# Editing a nanobody against a Hydrogenovibrio NlpC/P60 protein

A lysine in a target loop, salt-bridged to a pair of nanobody aspartates, was the most distinctive residue of this site. The target was an NlpC/P60 domain-containing protein from Hydrogenovibrio, possibly just one domain of it. Every structure and binding outcome described here was computed, not measured.

Target sequence: MLARLPHFGKLSALLALAALQSLWLAGCASTPPKQVGYPIHHTQSYPKLKTNFANTQAVKKKLLREYSQWKQTPYRYGGETKKGIDCSAFVQTTFKQQFGLILPRTTKQQVTAGHYVPMSKLQPGDVVFFNIGLGVFNSGHHNGIYLGNHHFMHASSSEGVTISSLDNDFWRRHYWTARRIGTSLAQKP

Starting nanobody: QVQLQESGGGLVQAGGSLRLSCAASGSIFRISSMDWDRQAPGKQRELVATILSHGFTLYADSVKGRFTISRDNAKNTVYLQMNSLKPEDTAVYYCNARVLDRRGRAHSYWGQGTQVTVSS

Computed backbone of the complex, before any changes:
């Protein structure tokens, strides 16, 4: 151990000092700004959809705001919080917090929402779905939210909430379908 | 184990330029992304720009064409060149790194933030 600790003879070994230094340096001092996302709760009244999903720049702005709040949140199967979130919960939370739309909880239910979108017509806000085979904690399905320019945001099982490319071999190979949930339909206020 | 040190903030007149730097140091196995976020008073933090490990960049529409993110992998340093600054760019700017450990788990590290103030 290269660290010099003249008065700390009481740590009984080994990696304890390195682990403490790792935790200390890893980020307790580097906290992000306060988060906006709350646990989902049904006691709140949600306004009617005001975002015109044909206005792709407005949609992308809201998506990137949500991404900034949730990025790097670890993946957790069945998770719904900043301590860990899964793919469909991230989609659900994003739509609730940014658009006031209540989506079903699971990827299987979400894939039936809205309208089919072919890959060539993807727009920011479309939900993209992947068939990634057998996962211990999922049915082999994964999803995220398209951002434009062949990129989507999602809760990755390996990296947590991140941005990935549809041009990446893995995501291209496993691409399944897409759904457009928010519409340009005018809802009477 | 990872420390982020930001520099380059300050006061500048509208139309001016600033260059932010963020150096990552410590026990770094692999950086998968480095980002710049900003937070103005009373507003949510927003992503300004991100650069992924293979050089792909993404910008908020409000800064596209004016800001450029770049990276020096040998120095584990990310830069944000901010041109044509506007008063609405006034915010605390934060560097954020996603670092993978050898087990492939992602860890998030944040700088302390640097104030950018654009006067009209």
């Amino acid at each position: 151990m290269l660290a010099r600790l003249p008065h700390f003879g009481k740590l009984s070994a080994l990696l304890a000092l390195a682990a403490l230094q790792s935790l200390w340096l890893a980020g307790c001092a580097s906290t992000p700004p306060k988060q906006v996302g709350y646990p989902i709760h049904h006691t709140q009244s949600y306004p009617k959809l005001k975002t015109n999903f044909a206005n792709t720049q407005a949609v992308k702005k809201k998506l990137l705001r949500e991404y900034s709040q949730w990025k790097q949140t670890p993946y957790r199967y069945g998770g719904e919080t900043k301590k860990g979130i899964d793919c469909s919960a991230f989609v659900q939370t994003t739509f609730k917090q940014q658009f006031g739309l209540i989506l079903p909880r699971t990827t299987k239910q979400q894939v039936t929402a809205g309208h089919y979108v072919p890959m060539s017509k993807l727009q920011p806000g479309d939900v993209v779905f992947f068939n990634i085979g057998l996962g211990v904690f999922n049915s082999g399905h994964h999803n995220g939210i398209y951002l434009g320019n062949h990129h989507f945001m999602h809760a990755s099982s390996s990296e947590g909430v991140t941005i990935s490319s549809l041009d990446n071999d893995f995501w291209r190979r496993h691409y399944w379908t897409a759904r457009r949930i928010g519409t340009s339909l005018a809802q009477k206020p | 184990q990872v420390q982020l040190q930001e520099s380059g903030g300050g006061l500048v007149q509208a139309g001016g330029s600033l260059r932010l730097s963020c150096a990552a140091s410590g026990s770094i196995f692999r950086i998968s992304s480095m980002d710049w976020d900003r937070q103005a008073p009373g507003k949510q933090r927003e992503l300004v720009a991100t650069i992924l490990s293979h050089g792909f960049t993404l910008y908020a529409d409000s800064v596209k064409g004016r800001f450029t993110i770049s990276r020096d992998n040998a120095k584990n340093t990310v830069y944000l060149q901010m041109n044509s600054l506007k008063p609405e760019d006034t915010a605390v700017y934060y560097c954020n790194a996603r670092v993978l450990d050898r087990r492939g788990r992602a860890h998030s590290y944040w700088g302390q933030g640097t104030q950018v103030t654009v006067s009209s």

Numbering runs sequentially along each chain and follows no antibody scheme. The lysine was the target's Lys71, and its partners were the binder's Asp35 and Asp37. The binder's CDR3 reached the target's Gln72, Glu159, Val161 and Thr162, while CDR2 lay against His151 on a target strand and Leu64 on a target helix. Each design was made from, and compared with, the best one so far, called the template.

## Asn96→Ser/Arg98→His/Leu100→Arg

As a result of these CDR3 edits, predicted affinity was lost. Ser96 kept the hydrogen bond to the target's Lys71 but not the one to Gln72, and His98 lacked the arginine's bonds to Val161 and Thr162. Arg100 gained a salt bridge to the target's Glu159 and a bond to the Ser158 backbone. The binder also moved, and no single edit could be blamed. The template stayed.

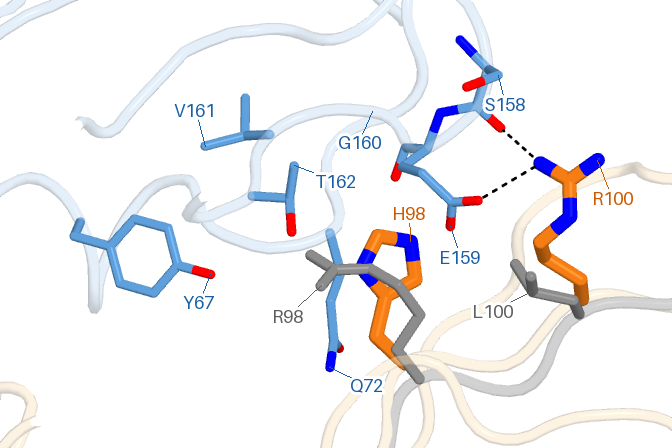
Arg98→His and Leu100→Arg near the target's Gln72, Ser158, Glu159 and Val161, with old side chains gray, new ones orange and target residues blue. The close-ups each come from a single predicted structure, whose polar contacts are dashed; the discussion ignores those that don't recur across predictions.

## Phe56→Trp/Gly104→Ser/Ala106→Trp

Relative to the template, these edits strengthened the predicted association. In CDR3, Ala106 had touched only the target's Glu159, whereas Trp106 spread across Gln72, Pro74, Glu159 and Gly160 and hydrogen-bonded to the Glu159 backbone. Ser104 had no lasting contact, and CDR2's Trp56 only grazed the target's His151, where phenylalanine had rested.

The binder repositioned, adding contacts with the target's Lys60, Leu64 and Arg65. The broad indole at 106 was a plausible contributor, though not isolated here. This design became the template.

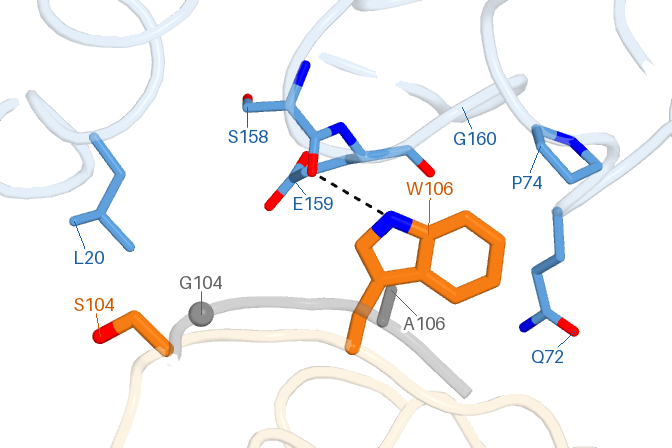
Ala106→Trp and Gly104→Ser near the target's Gln72, Pro74 and Glu159, with the old binder laid onto the new pose.

## Trp106→Ser

This variant was compared with the template, and its predicted binding was judged worse. Ser106 still touched the target's Glu159 and made a backbone hydrogen bond with Ser158, but no longer covered Gln72, Pro74 or Gly160. A small side chain apparently could not replace the ring's surface, so Trp106 was kept.

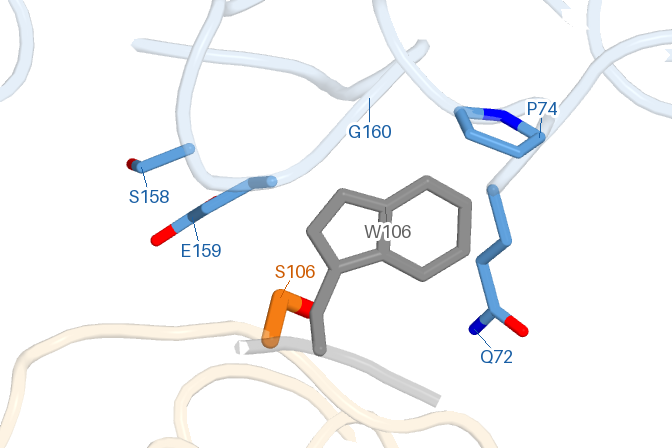
Trp106→Ser beside the target's Gln72, Pro74, Ser158, Glu159 and Gly160.

## His54→Asp

This CDR2 edit was expected to strengthen the complex. His54 had no persistent partner, but Asp54 hydrogen-bonded to the target's His151, a natural match between a carboxylate and an imidazole NH.

The binder also settled differently. Its framework Leu47 gained contacts with the target's Ser68 and Lys71, while its Asp37 and Arg45 lost hydrogen bonds to Ser68, so the new bond may not have been the whole explanation. Asp54 joined the template.

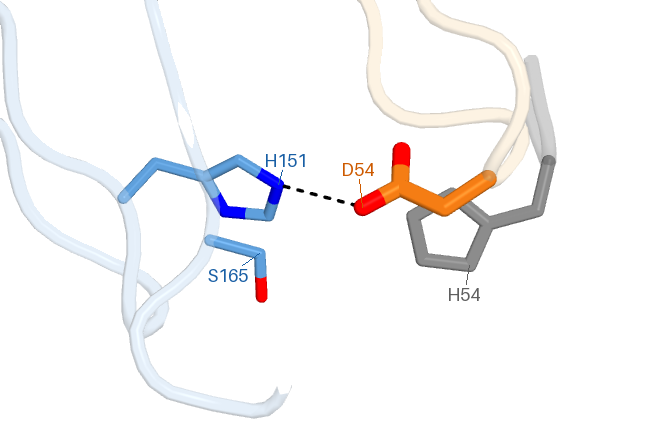
His54→Asp near the target's His151 and Ser165, with the old binder laid onto the new pose.

## Trp56→Leu

In terms of predicted binding, this edit was a step backward. In the current template, CDR2's Trp56 lay against both His151 and Ile163 of the target. Leucine reached only His151, and the binder moved. Spanning both probably took a larger side chain, and tryptophan stayed.

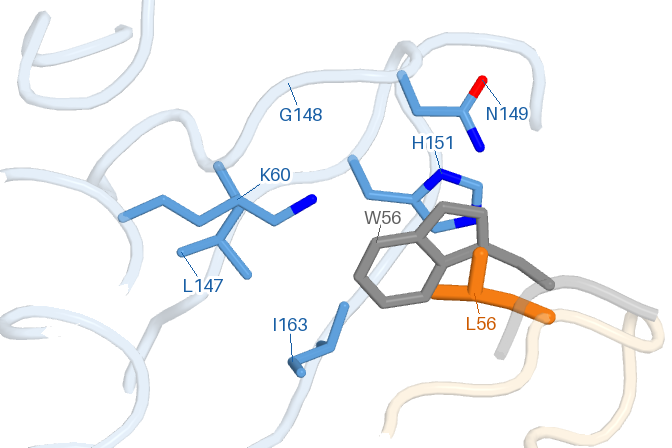
Trp56→Leu beside the target's Asn149, His151 and Ile163.

## Arg98→Met

After this CDR3 edit, the modelled binder held the target far more loosely than the template did. Arg98 had formed a salt bridge with the target's Glu159 and hydrogen bonds to Thr162 and the backbones of Glu159 and Val161. Methionine, long but uncharged and unable to donate such bonds, merely rested against Gln72 and Glu159. The edit was dropped.

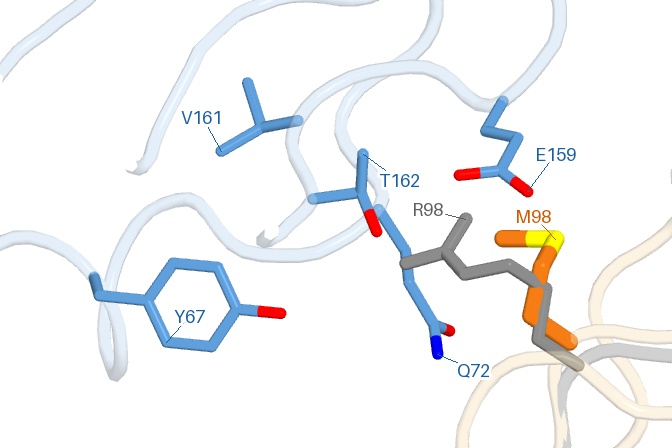
Arg98→Met among the target's Gln72, Glu159, Val161 and Thr162.

## Arg98→Gln

As a result of this edit, much predicted affinity was lost, and the binder could not be placed reliably. Glutamine can donate hydrogen bonds, but it is shorter than arginine and neutral. Polarity alone seemed insufficient beside the target's Glu159, and Arg98 remained.

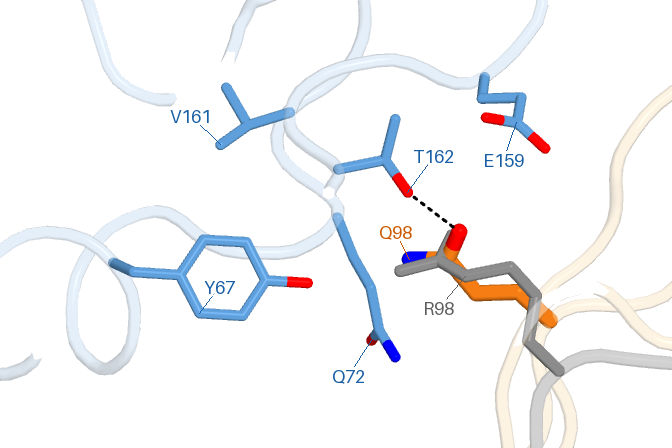
Arg98→Gln near the target's Gln72, Glu159, Val161 and Thr162.

## Ser108→Asn

Relative to the template, this CDR3 edit strengthened the modelled association. Ser108 had hydrogen-bonded to the target's Gln72, whereas Asn108 simply lay against it. The binder's framework Trp110 now touched and hydrogen-bonded to Gln72, while Arg98 lost contact with it. The benefit may therefore have come from rearranging the neighbours around this glutamine. Asn108 was carried forward.

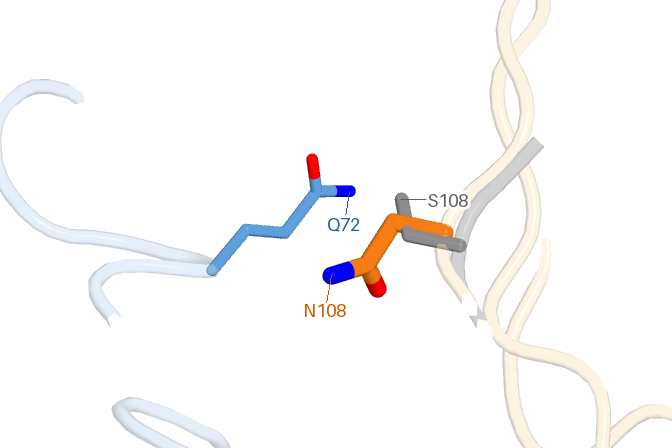
Ser108→Asn next to the target's Gln72.

## Ser32→Pro

When this CDR1 variant was set against the template, its predicted binding was judged far worse. Ser32 had only brushed the target's Glu159, and proline made no stable contact. The binder's Arg98 lost its salt bridge to Glu159, although Trp56 and Trp106 gained hydrogen bonds to the target. Proline's rigid backbone may have disturbed the adjacent CDR3. The template was unchanged.

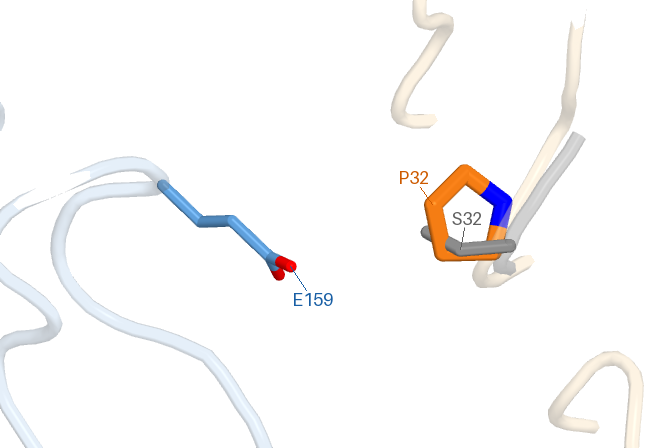
Ser32→Pro near the target's Glu159.

## Asp35→Pro

This CDR1 edit was expected to weaken the complex greatly. The salt bridge to the target's Lys71 dwindled to a glancing contact. The binder's Asn96 also lost its bond to that lysine and Leu47 left the target's Tyr67, while Trp56 picked up Asn149. Either the missing charge or proline's backbone constraint could have been responsible. Asp35 was retained.

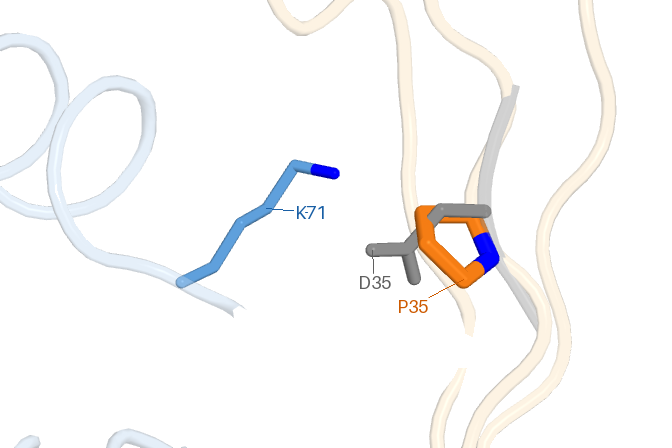
Asp35→Pro beside the target's Lys71, with the old binder laid onto the new pose.

## Leu52→Ser/Leu58→Lys/Tyr59→His

In terms of predicted binding, these CDR2 edits were a large step backward, leaving no trustworthy placement. In the template, Leu52 sat against the target's Ile163 and Leu58 against Leu64, which Tyr59 scarcely reached. Polar or charged replacements probably suited these nonpolar partners poorly, though their effects could not be separated. None was kept.

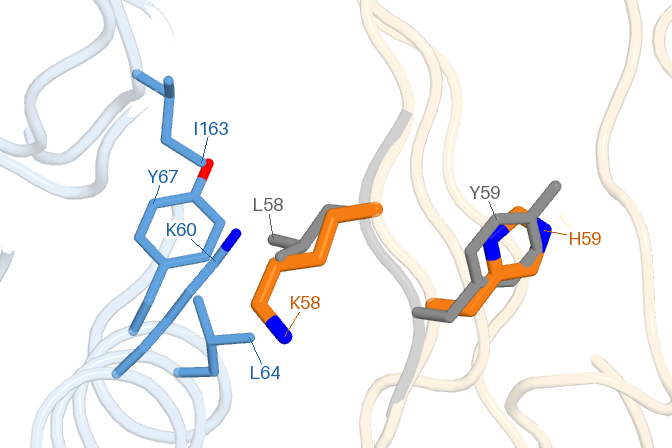
Leu58→Lys and Tyr59→His near the target's Lys60, Leu64 and Tyr67, with the variant laid onto the earlier design's pose.

## Asp54→Ser/Tyr59→Asn/Arg98→Lys

After these edits, the binder was predicted to hold on more loosely than the template. In CDR2, Ser54 lost the bond to the target's His151, and Asn59 lost tyrosine's faint contact with Leu64. Lys98 preserved the bonds to the target's Glu159 and Val161 backbones, but not the salt bridge. Contacts with the target's Lys61, Ser68 and Ile163 also disappeared. Lysine looked like a partial substitute, but the accompanying edits obscured its cost. The template stood.

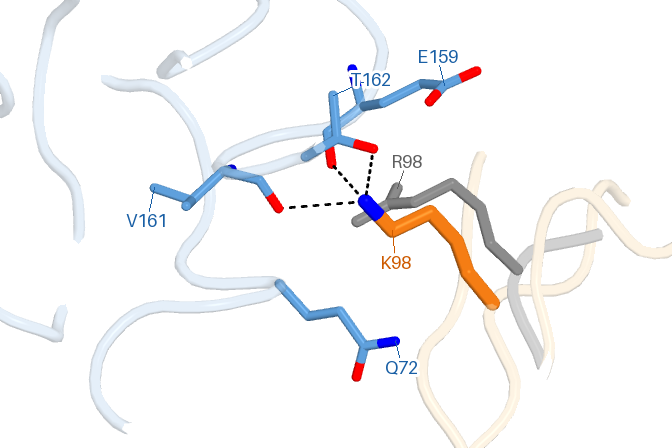
Arg98→Lys among the target's Gln72, Glu159, Val161 and Thr162.

## Arg98→Gly

As a result of this edit, predicted affinity fell sharply. With no side chain, position 98 gave up its bonds to the target's Glu159 and Val161 and hardly reached Gln72. As with methionine and glutamine, the loss suggested a need for a long, positively charged hydrogen-bond donor. Arginine stayed.

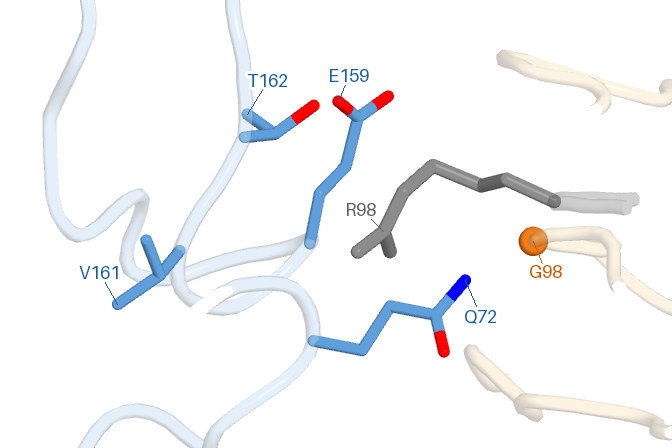
Arg98→Gly near the target's Gln72, Glu159, Val161 and Thr162.

## Asp35→Asn/Leu52→Glu/Asn108→Gln

Relative to the template, these edits greatly weakened the predicted association, and no dependable complex emerged. They removed a negative charge facing the target's Lys71, put one where leucine had met the target's Ile163, and lengthened the amide beside its Gln72. Any of these could have contributed, and all were discarded.

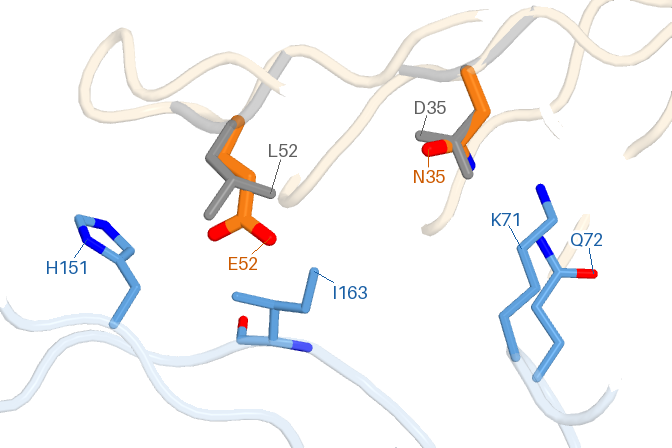
Leu52→Glu and Asp35→Asn near the target's Lys71 and Ile163, with the variant laid onto the earlier design's pose.

## Ser32→Glu/Asp35→Asn/Asn96→Gly

Against the template, this variant's predicted binding was judged far worse, and its position on the target was uncertain. Asn35 could not form a salt bridge with the target's Lys71, and Gly96 lacked the amide that had bonded to Lys71 and Gln72. Glu32 might also have repelled the target's Glu159. The causes remained entangled, and the template was kept.

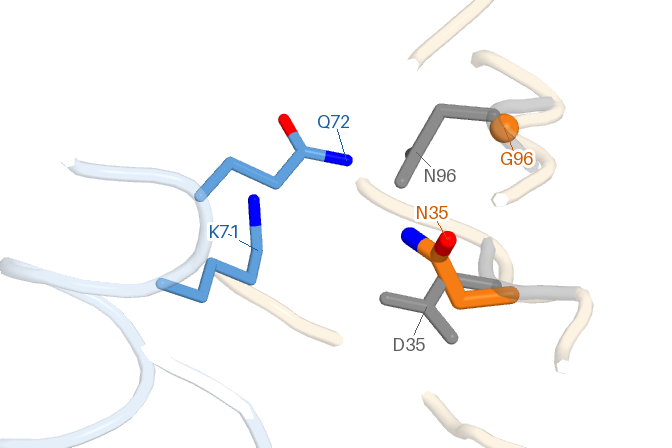
Asn96→Gly and Asp35→Asn beside the target's Lys71 and Gln72.

## Asp35→Val

This edit was expected to weaken the complex severely, and it yielded no reliable binding geometry. Valine offered the target's Lys71 neither charge nor hydrogen bonding. Because it lacks proline's backbone constraint, the result pointed to the carboxylate itself as important. Asp35 stayed.

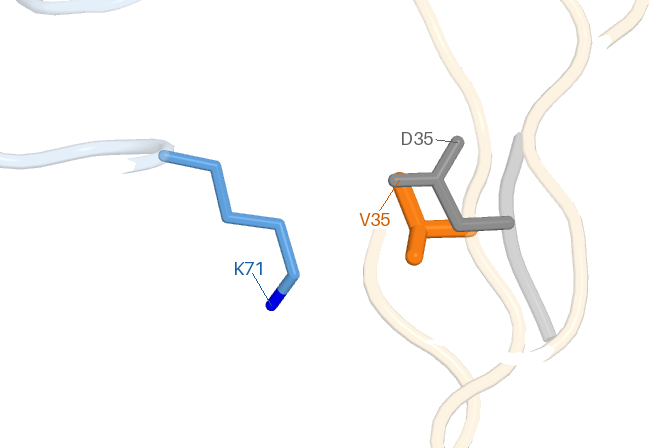
Asp35→Val next to the target's Lys71.

## The resulting nanobody

The best design overall carried His54→Asp/Phe56→Trp/Gly104→Ser/Ala106→Trp/Ser108→Asn. Its predicted binding was far better than that of the starting nanobody, and its interface was modelled with confidence.

Final sequence: QVQLQESGGGLVQAGGSLRLSCAASGSIFRISSMDWDRQAPGKQRELVATILSDGWTLYADSVKGRFTISRDNAKNTVYLQMNSLKPEDTAVYYCNARVLDRRSRWHNYWGQGTQVTVSS

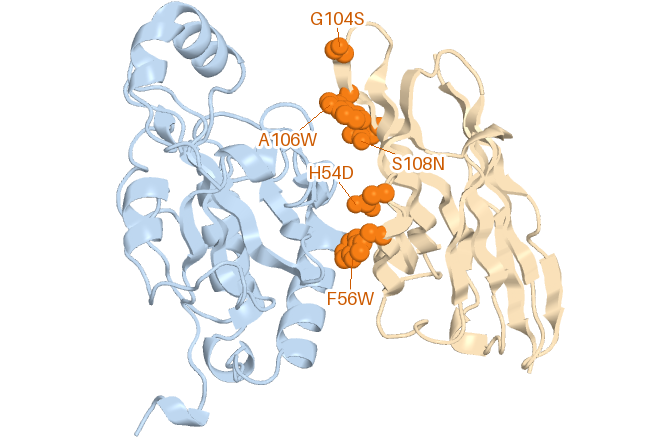
The whole final complex, with the target pale blue, the binder pale orange and side chains that differ from the start as orange spheres.

## What this target wants from a binder

The predictions favored charged anchors on both target loops: binder Asp35 facing Lys71, and binder Arg98 engaging Glu159 and the Val161 backbone. The binder's Asp37 and Asn96 also held Lys71, though neither was edited alone.

Around these anchors, the models preferred tryptophan at binder position 106, against the target's Ser158 and Glu159, and at 56, across His151 and Ile163. They also favored Asp54 as a hydrogen-bond partner for the target's His151, and Asn108 beside the target's Gln72, along with the binder's Trp110. Binder Leu52 and Leu58 suited the target's nonpolar Ile163 and Leu64, although that evidence came only from combined edits. Ser104 showed no benefit of its own.

The predictions argued against neutral residues at binder positions 35 and 98, smaller replacements for the tryptophans at 56 and 106, proline at 32 and, more tentatively, polar or charged side chains at 52 and 58.